Designing a minibinder against a STAS/SEC14 domain-containing protein

The surface covered by the binder is a patch of helices and adjoining loop on a STAS/SEC14 domain-containing protein from Roseivirga pacifica. It combines exposed aromatic and aliphatic side chains with both acidic and basic ones. All structures and binding effects described here are computed estimates, and none has been tested by experiment.

Target sequence: MSAVITGSWKSYDYHREHDVLVVSTRGERGFSKVASQSIDMWRQIEKECQVNSLHKVLILSEMKGRLKPSDSFQIVEFISKCKIDPILVLAIVASDPHAYDDIKFSEAVAKRRRMIFRAFDSEKAAKAWLKMK

Starting sequence of the 82-residue binder: SEEEARKEAEEYLRDALELIKKFDDPEELVKLLIKSFFGHIENKEIAYDVLEEVRKELKKKNKKIYEIFSTIRKEKVKKQKQ

Modelled complex:
Amino acid sequence: MSAVITGSWKSYDYHREHDVLVVSTRGERGFSKVASQSIDMWRQIEKECQVNSLHKVLILSEMKGRLKPSDSFQIVEFISKCKIDPILVLAIVASDPHAYDDIKFSEAVAKRRRMIFRAFDSEKAAKAWLKMK
Amino acid sequence: SEEEARKEAEEYLRDALELIKKFDDPEELVKLLIKSFFGHIENKEIAYDVLEEVRKELKKKNKKIYEIFSTIRKEKVKKQKQ
């Protein structure tokens, strides 16, 4: 399964590797609507996981621009409400140090919502954590 | 402009702190917020000015977060002097 979805300032595509939905994101974050655009992507991820009985998601992020902490709160709250059985297991990879720091804030918020979410700066480490071969 | 950069820096901290106030254990979130803030704001003079302004506001509004903020700010100031 593979698809590409694009917008005015970011795009993403996804495919399945074994029992993991792998999502690649690219583009540049704007000044506004950052949370809503991420939420739109997460609605699609939820749908794909439900249709294909997947619950492990790996996001490979090459987004440019910064994710504000206030946007992180909104995005994580939405993810926490996604209906993914038995439970979402989420790994997000960002090799850019600033993007990684932004995602580490999201990880801290997610921990307080009892989510299984980890930030990585290495795709290899993320795949190992997800037990991908 | 410098004025726009200063407003952006103020909103960055204030918006996040309004949400962080709702947590029982805000220390890790405040630490990560300040790290993210200094990574975001290129002009260090603006960053320190805004950080001090927000710290003073917290003294009146939220003593717990004020103390966390003050400890972390002192560490950032010491590192910059090296």
């Amino acid at each position: 399964m593979s698809a590409v979805i694009t917008g005015s300032w970011k795009s993403y595509d996804y495919h399945r590797e074994h029992d993991v939905l792998v999502v690649s994101t690219r583009g540049e974050r704007g000044f506004s609507k950052v949370a809503s655009q991420s939420i739109d992507m997460w609605r699609q991820i939820e749908k794909e996981c439900q249709v294909n009985s997947l619950h492990k998601v790996l996001i490979l992020s090459e987004m440019k621009g910064r994710l504000k902490p206030s946007d992180s709160f909104q995005i994580v709250e939405f993810i926490s409400k996604c209906k993914i059985d038995p439970i979402l297991v989420l790994a997000i990879v960002a090799s850019d140090p600033h993007a990684y720091d932004d995602i580490k804030f999201s990880e801290a918020v997610a921990k307080r919502r009892r989510m299984i979410f980890r930030a990585f700066d290495s795709e290899k480490a993320a795949k190992a954590w997800l037990k991908m071969k | 402009s410098e004025e726009e950069a200063r407003k952006e820096a103020e909103e960055y901290l204030r918006d996040a702190l309004e949400l962080i106030k709702k947590f029982d254990d805000p220390e890790e979130l405040v630490k990560l917020l300040i790290k993210s803030f200094f990574g975001h704001i290129e002009n260090k003079e603006i960053a320190y000015d805004v950080l001090e302004e927000v710290r003073k506001e917290l003294k009146k509004k939220n003593k717990k977060i004020y103390e966390i903020f003050s400890t972390i700010r002192k560490e950032k100031v010491k590192k910059q002097k090296q």

The binder meets the target with its first two helices and the loop between them. Its nonpolar side chains cover the target's Pro69, Phe73, Phe105, Ala108 and Val109, while polar groups reach the target's Arg66, Asp101, Asp102 and Arg112. Each variant is made from the template, the best design up to that point, and compared with it. The starting design is the first template.

The first variant has threonine in place of Asp25, in the binder's loop, and glycine in place of Glu28, in its second helix. Predicted affinity decreases sharply. Both original carboxylates form salt bridges with the target's Arg112, and Asp25 also makes a backbone hydrogen bond with it. Neither replacement is charged, and the model no longer places the binder reliably. Loss of charge pairing is a likely cause, although the two changes cannot be judged separately.

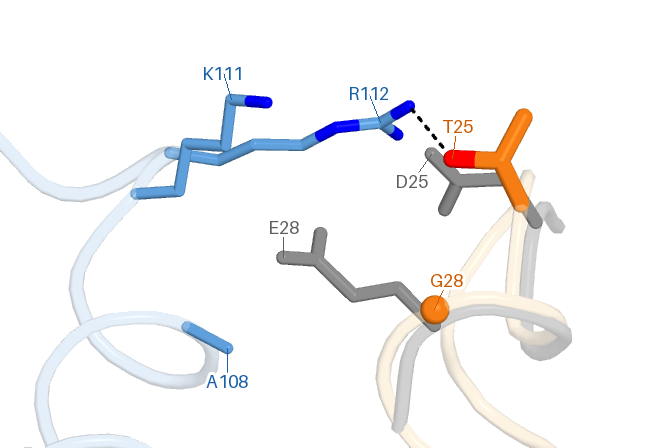
Threonine for Asp25 and glycine for Glu28 near the target's Ala108, Lys111 and Arg112, with old side chains gray, new ones orange and target residues blue. Each close-up shows one of several predicted models, with close polar atoms joined by dashes; the description keeps to bonds found in a majority of the models.

With glutamate in place of Leu32, in the second helix, predicted affinity is lower. Leucine rests against the target's Phe105. Glutamate keeps that contact and reaches Ala108, but a carboxylate is probably a poor partner for these nonpolar groups. The binder's Phe23 also loses touch with Arg112, Asp25 loses its backbone hydrogen bond, and Tyr12 leaves the target's Lys68.

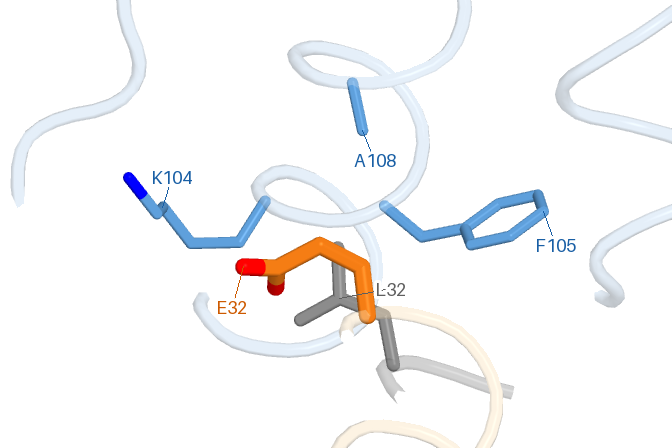
Glutamate for Leu32, with the target's Lys104, Phe105 and Ala108.

A variant with valine in place of Leu32 is expected to be a weaker binder. Valine also touches Phe105 and Ala108, and Tyr12 again leaves Lys68. Since valine is nonpolar, that property alone does not seem sufficient here. Its shorter side chain, branched at the beta carbon, may suit the helix or the aromatic ring less well.

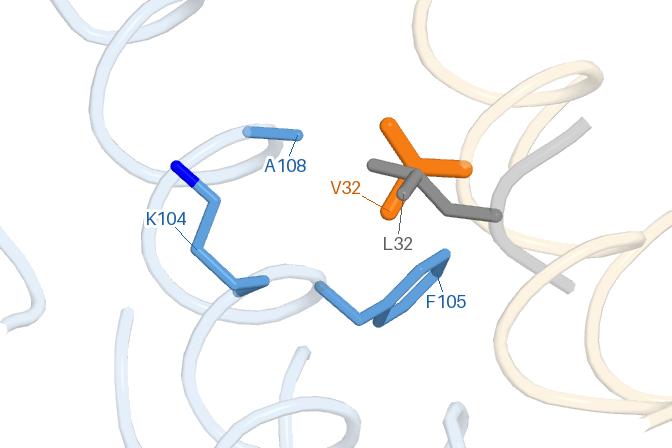
Valine for Leu32, with the target's Lys104, Phe105 and Ala108.

Phenylalanine in place of Tyr12, in the first helix, together with tryptophan in place of Leu29, in the second, is strongly disfavored by the calculation. Tyr12 lies against the target's Lys68 and Pro69, and Leu29 nestles among Phe105, Ala108, Val109 and Arg112. The variant has no dependable binding arrangement. Crowding by the large indole ring is plausible, but the loss of the tyrosine hydroxyl may also contribute.

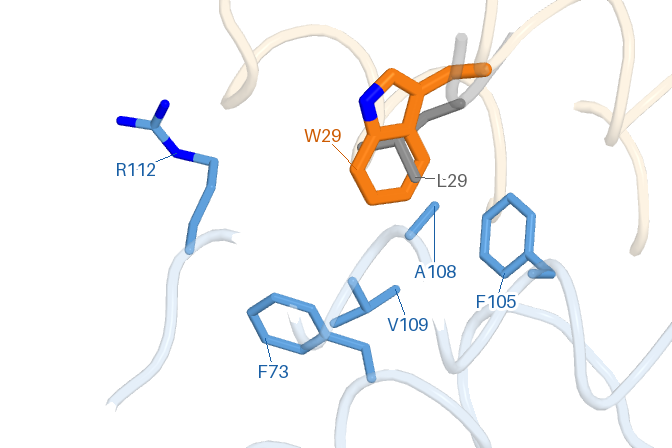
Tryptophan for Leu29, with the target's Phe73, Phe105, Ala108, Val109 and Arg112.

When valine stands in place of Asp25, predicted binding is greatly reduced. Valine cannot reproduce the salt bridge to Arg112, and the binder's position becomes uncertain even though Glu28 remains. Together with the first variant, this suggests that the loop aspartate is an anchor, through its charge and perhaps its influence on the shape of the loop.

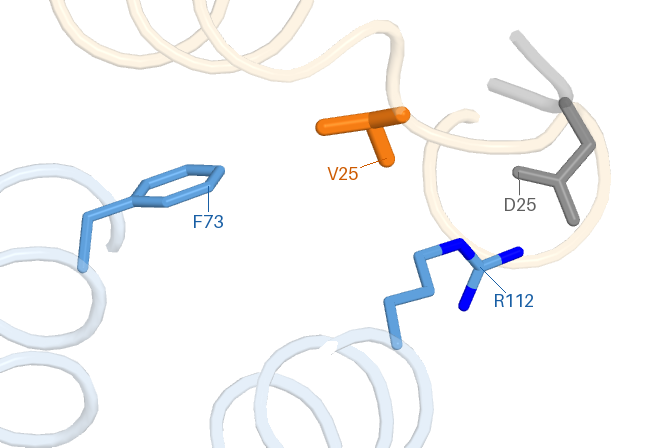
Valine for Asp25, laid onto the template's pose, with the target's Phe73 and Arg112.

The next variant has aspartate in place of Tyr12 and tyrosine in place of Leu32. Predicted binding is essentially unchanged. Asp12 gives up Pro69, keeps Lys68 and forms a salt bridge with the target's Arg66, while Tyr32 lies along Lys104 as well as Phe105. The binder's His40 gains a hydrogen bond to Asp102, but Ile20 leaves Phe73 and the loop's hold on Arg112 loosens. Gains and losses may offset each other, and the starting design remains the template.

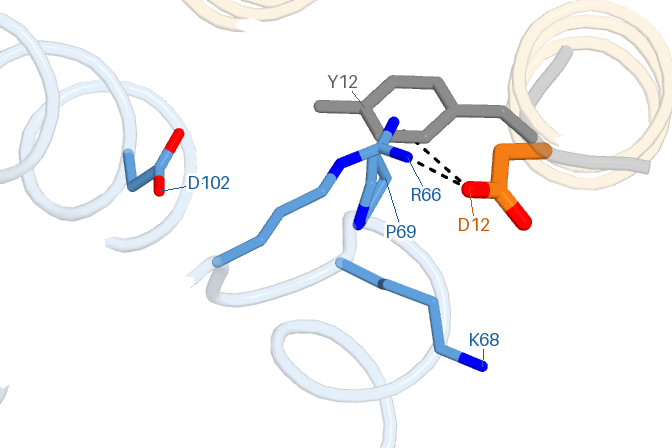
Aspartate for Tyr12, with the target's Arg66, Lys68, Pro69 and Asp102.

Proline in place of Gly39, in the second helix, leaves predicted affinity about the same. The backbone hydrogen bond between glycine and the target's Arg66 disappears, as does the contact of His40 with that arginine. The proline ring meets the target's His98 instead, which may compensate. The change is not kept.

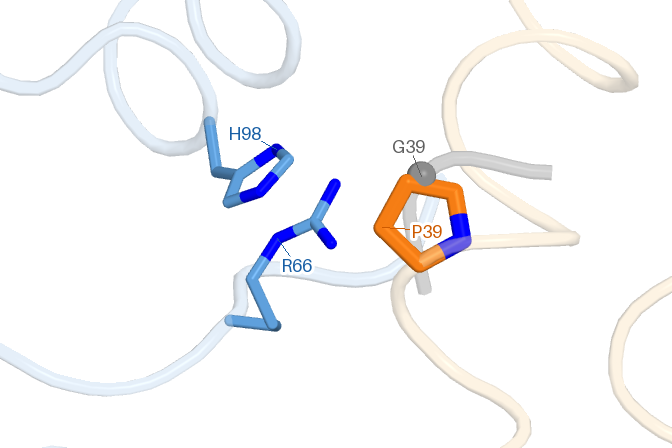
Proline for Gly39, with the target's Arg66 and His98.

With arginine in place of Lys35, also in the second helix, predicted binding is effectively unchanged. Each side chain forms a salt bridge with the target's Asp101, and arginine also rests against it. Either positive group appears adequate, and the template keeps lysine.

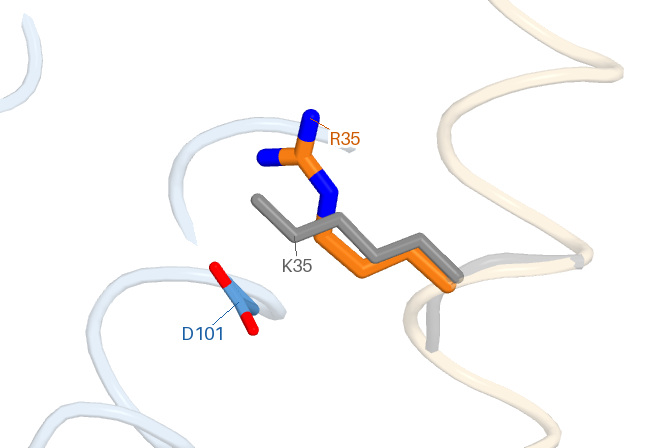
Arginine for Lys35, with the target's Asp101.

Putting arginine in place of Ala16, in the first helix, makes predicted affinity much lower. The alanine methyl group sits against the target's Pro69, whereas the variant has no trustworthy placement on the target. A long side chain probably cannot be accommodated where the two proteins approach so closely.

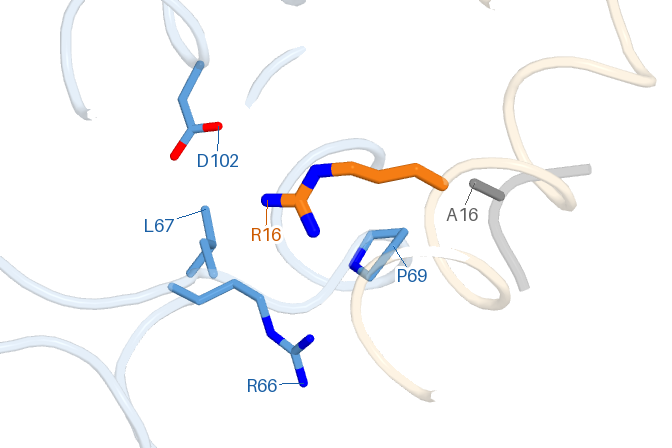
Arginine for Ala16, with the target's Arg66, Leu67, Pro69 and Asp102.

Aspartate in place of Leu33, in the second helix, is disfavored by the calculation. Leucine touches Pro69. Aspartate still does so and adds hydrogen bonds to the side chain and backbone of the target's Ser70, but the binder shifts. Its Glu8 and Asp15 reach the target's Phe31, Ser32 and Lys33, while Tyr12 leaves Pro69 and both Leu19 and Ile20 leave Phe73. The new interactions apparently do not repay the lost nonpolar packing.

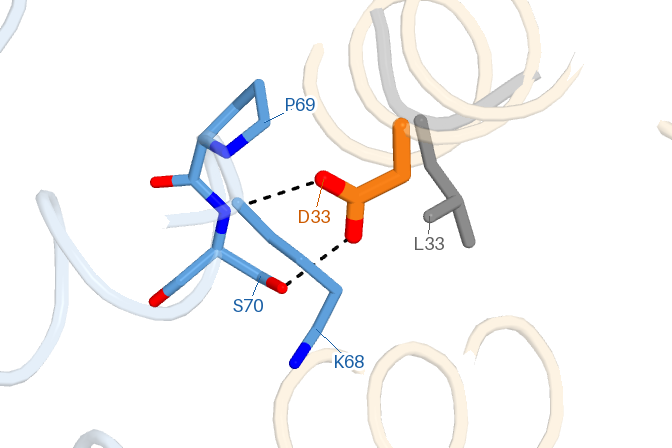
Aspartate for Leu33, with the old binder laid onto the new pose beside the target's Lys68, Pro69 and Ser70.

With serine in place of Gly39 and tyrosine in place of His40, both in the second helix, predicted affinity increases. Serine retains the backbone hydrogen bond to Arg66 and adds another through its side chain. Histidine touches only Arg66, whereas the larger tyrosine ring extends to Lys68, and aromatic rings often sit well against such long basic side chains. Either change or both may be responsible. This variant becomes the template.

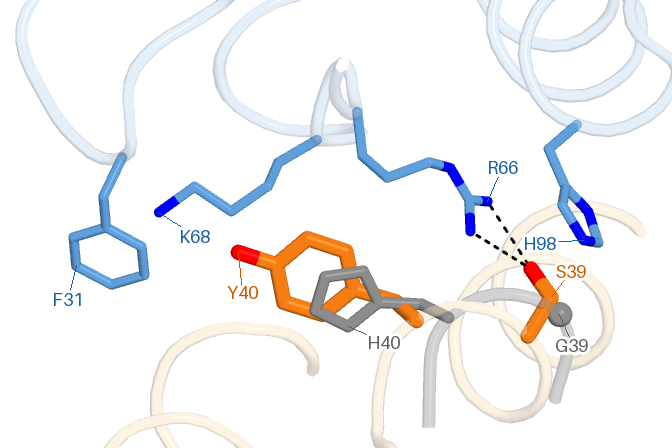
Serine for Gly39 and tyrosine for His40, with the target's Phe31, Arg66, Lys68 and His98.

Glutamine in place of Leu19, in the first helix, gives a variant that is expected to be a stronger binder. Both side chains lie against Phe73, and the only other difference in contacts is that Lys35 no longer rests on Asp101. The contacts therefore do not explain the gain, although an amide may be more comfortable than leucine if the site is partly exposed to water. Gln19 joins the template.

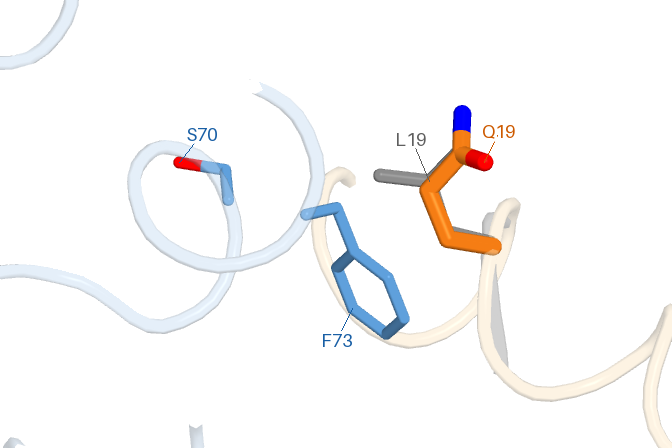
Glutamine for Leu19, with the target's Ser70 and Phe73.

With isoleucine in place of Phe23, in the loop, predicted affinity is about the same. Phenylalanine spans the target's Phe73 and Arg112, but isoleucine reaches only the arginine. Asp25 also loses its salt bridge, and Leu29 its contact with Arg112. Why these losses cost so little is unclear, and they caution against attributing the importance of Asp25 to its salt bridge alone. Phe23 stays.

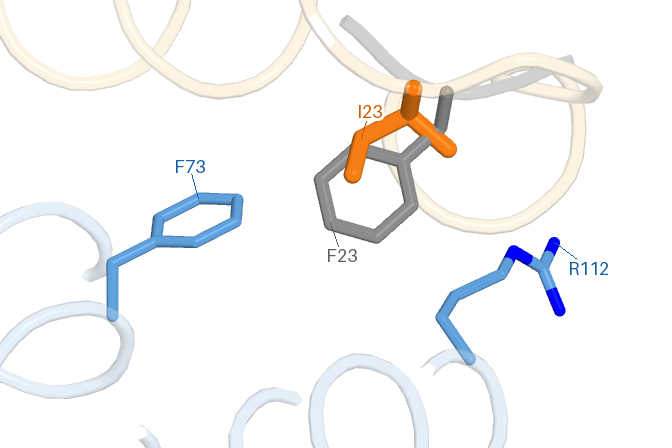
Isoleucine for Phe23, with the target's Phe73 and Arg112.

For isoleucine in place of Leu32, predicted binding is reduced. Both isomers touch Phe105, and the variant even restores a contact between Ala16 and Pro69 that the current template lacks, so the contacts offer no explanation. Like valine, isoleucine branches next to the backbone, a shape that helices generally accept less readily. The template keeps leucine.

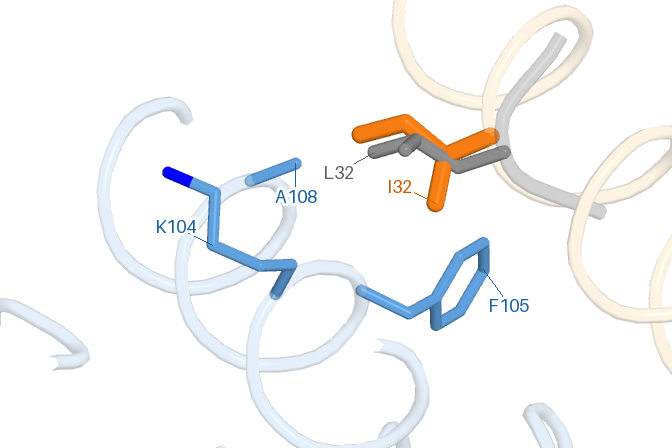
Isoleucine for Leu32, with the target's Lys104, Phe105 and Ala108.

Asparagine in place of Ser36, in the second helix, is favored by the calculation. Serine hydrogen bonds to Asp102 in the starting design, but in the current template it only grazes Arg66 and Pro69. The longer asparagine lies against the target's Asp101 and hydrogen bonds to its backbone, so an underused position seems to acquire a definite partner. Ala16 also regains Pro69, and Glu28 meets Ala108. Asn36 is carried into the template.

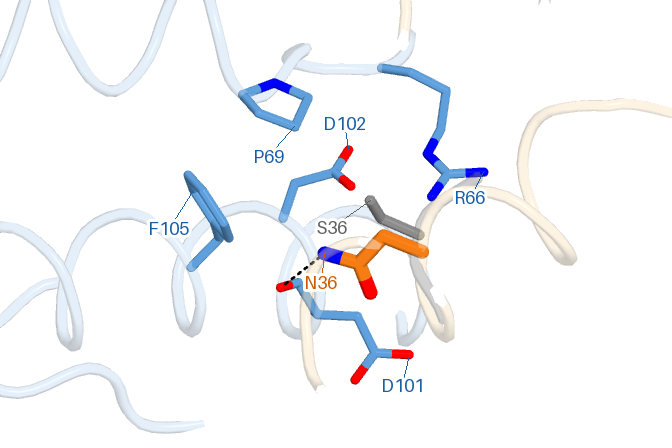
Asparagine for Ser36, with the target's Arg66, Pro69, Asp101, Asp102 and Phe105.

With tyrosine in place of Ala16, predicted affinity decreases markedly. The ring touches Phe73 instead of Pro69, and Ile20 loses its own contact with Phe73. Farther away, Glu28 loses its salt bridge to Arg112 and Leu29 parts from the same residue. As with arginine here, excess bulk probably keeps the binder from seating properly. The change is not retained.

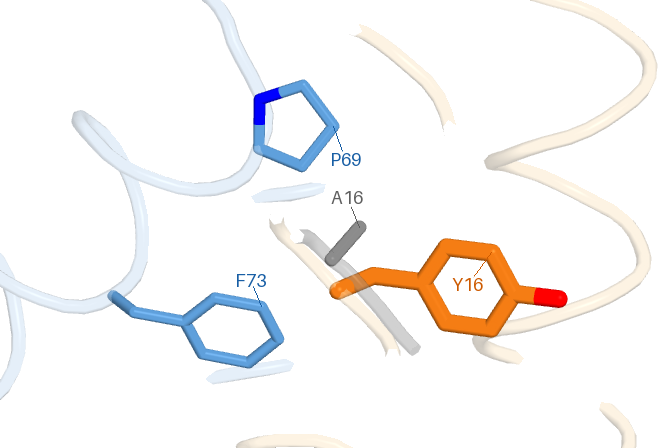
Tyrosine for Ala16, with the target's Pro69 and Phe73.

The best design overall carries Gln19, Asn36, Ser39 and Tyr40. Its predicted affinity is much higher than that of the starting design, and its interface is modeled with confidence.

Final sequence: SEEEARKEAEEYLRDALEQIKKFDDPEELVKLLIKNFFSYIENKEIAYDVLEEVRKELKKKNKKIYEIFSTIRKEKVKKQKQ

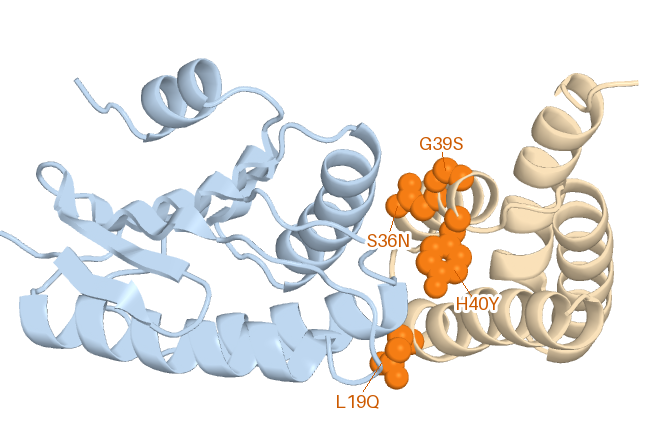
The final complex, with the target pale blue, the binder pale orange and the side chains that differ from the start as orange spheres.

The predictions favor a binder that fits closely over the target's nonpolar residues. Binder position 16 calls for a small side chain against Pro69, with leucine at 33 alongside it. Leu29 and Leu32 cover Phe105 and its surroundings, and Ile20 and Phe23 cover Phe73, although isoleucine is tolerated at 23. At position 19, glutamine is preferred to leucine.

Around this center, the calculations favor aspartate at 25, accompanied by Glu28, facing the target's Arg112. Lysine or arginine at 35 and asparagine at 36 suit Asp101, and the pair Ser39 and Tyr40 suits Arg66 and Lys68. The changes to avoid, on these predictions, are bulky residues at 16, replacement of Asp25 with valine, acidic residues at 32 or 33, and beta-branched residues at 32. Tryptophan at 29 and glycine at 28 are also suspect, though each is tested only alongside another change.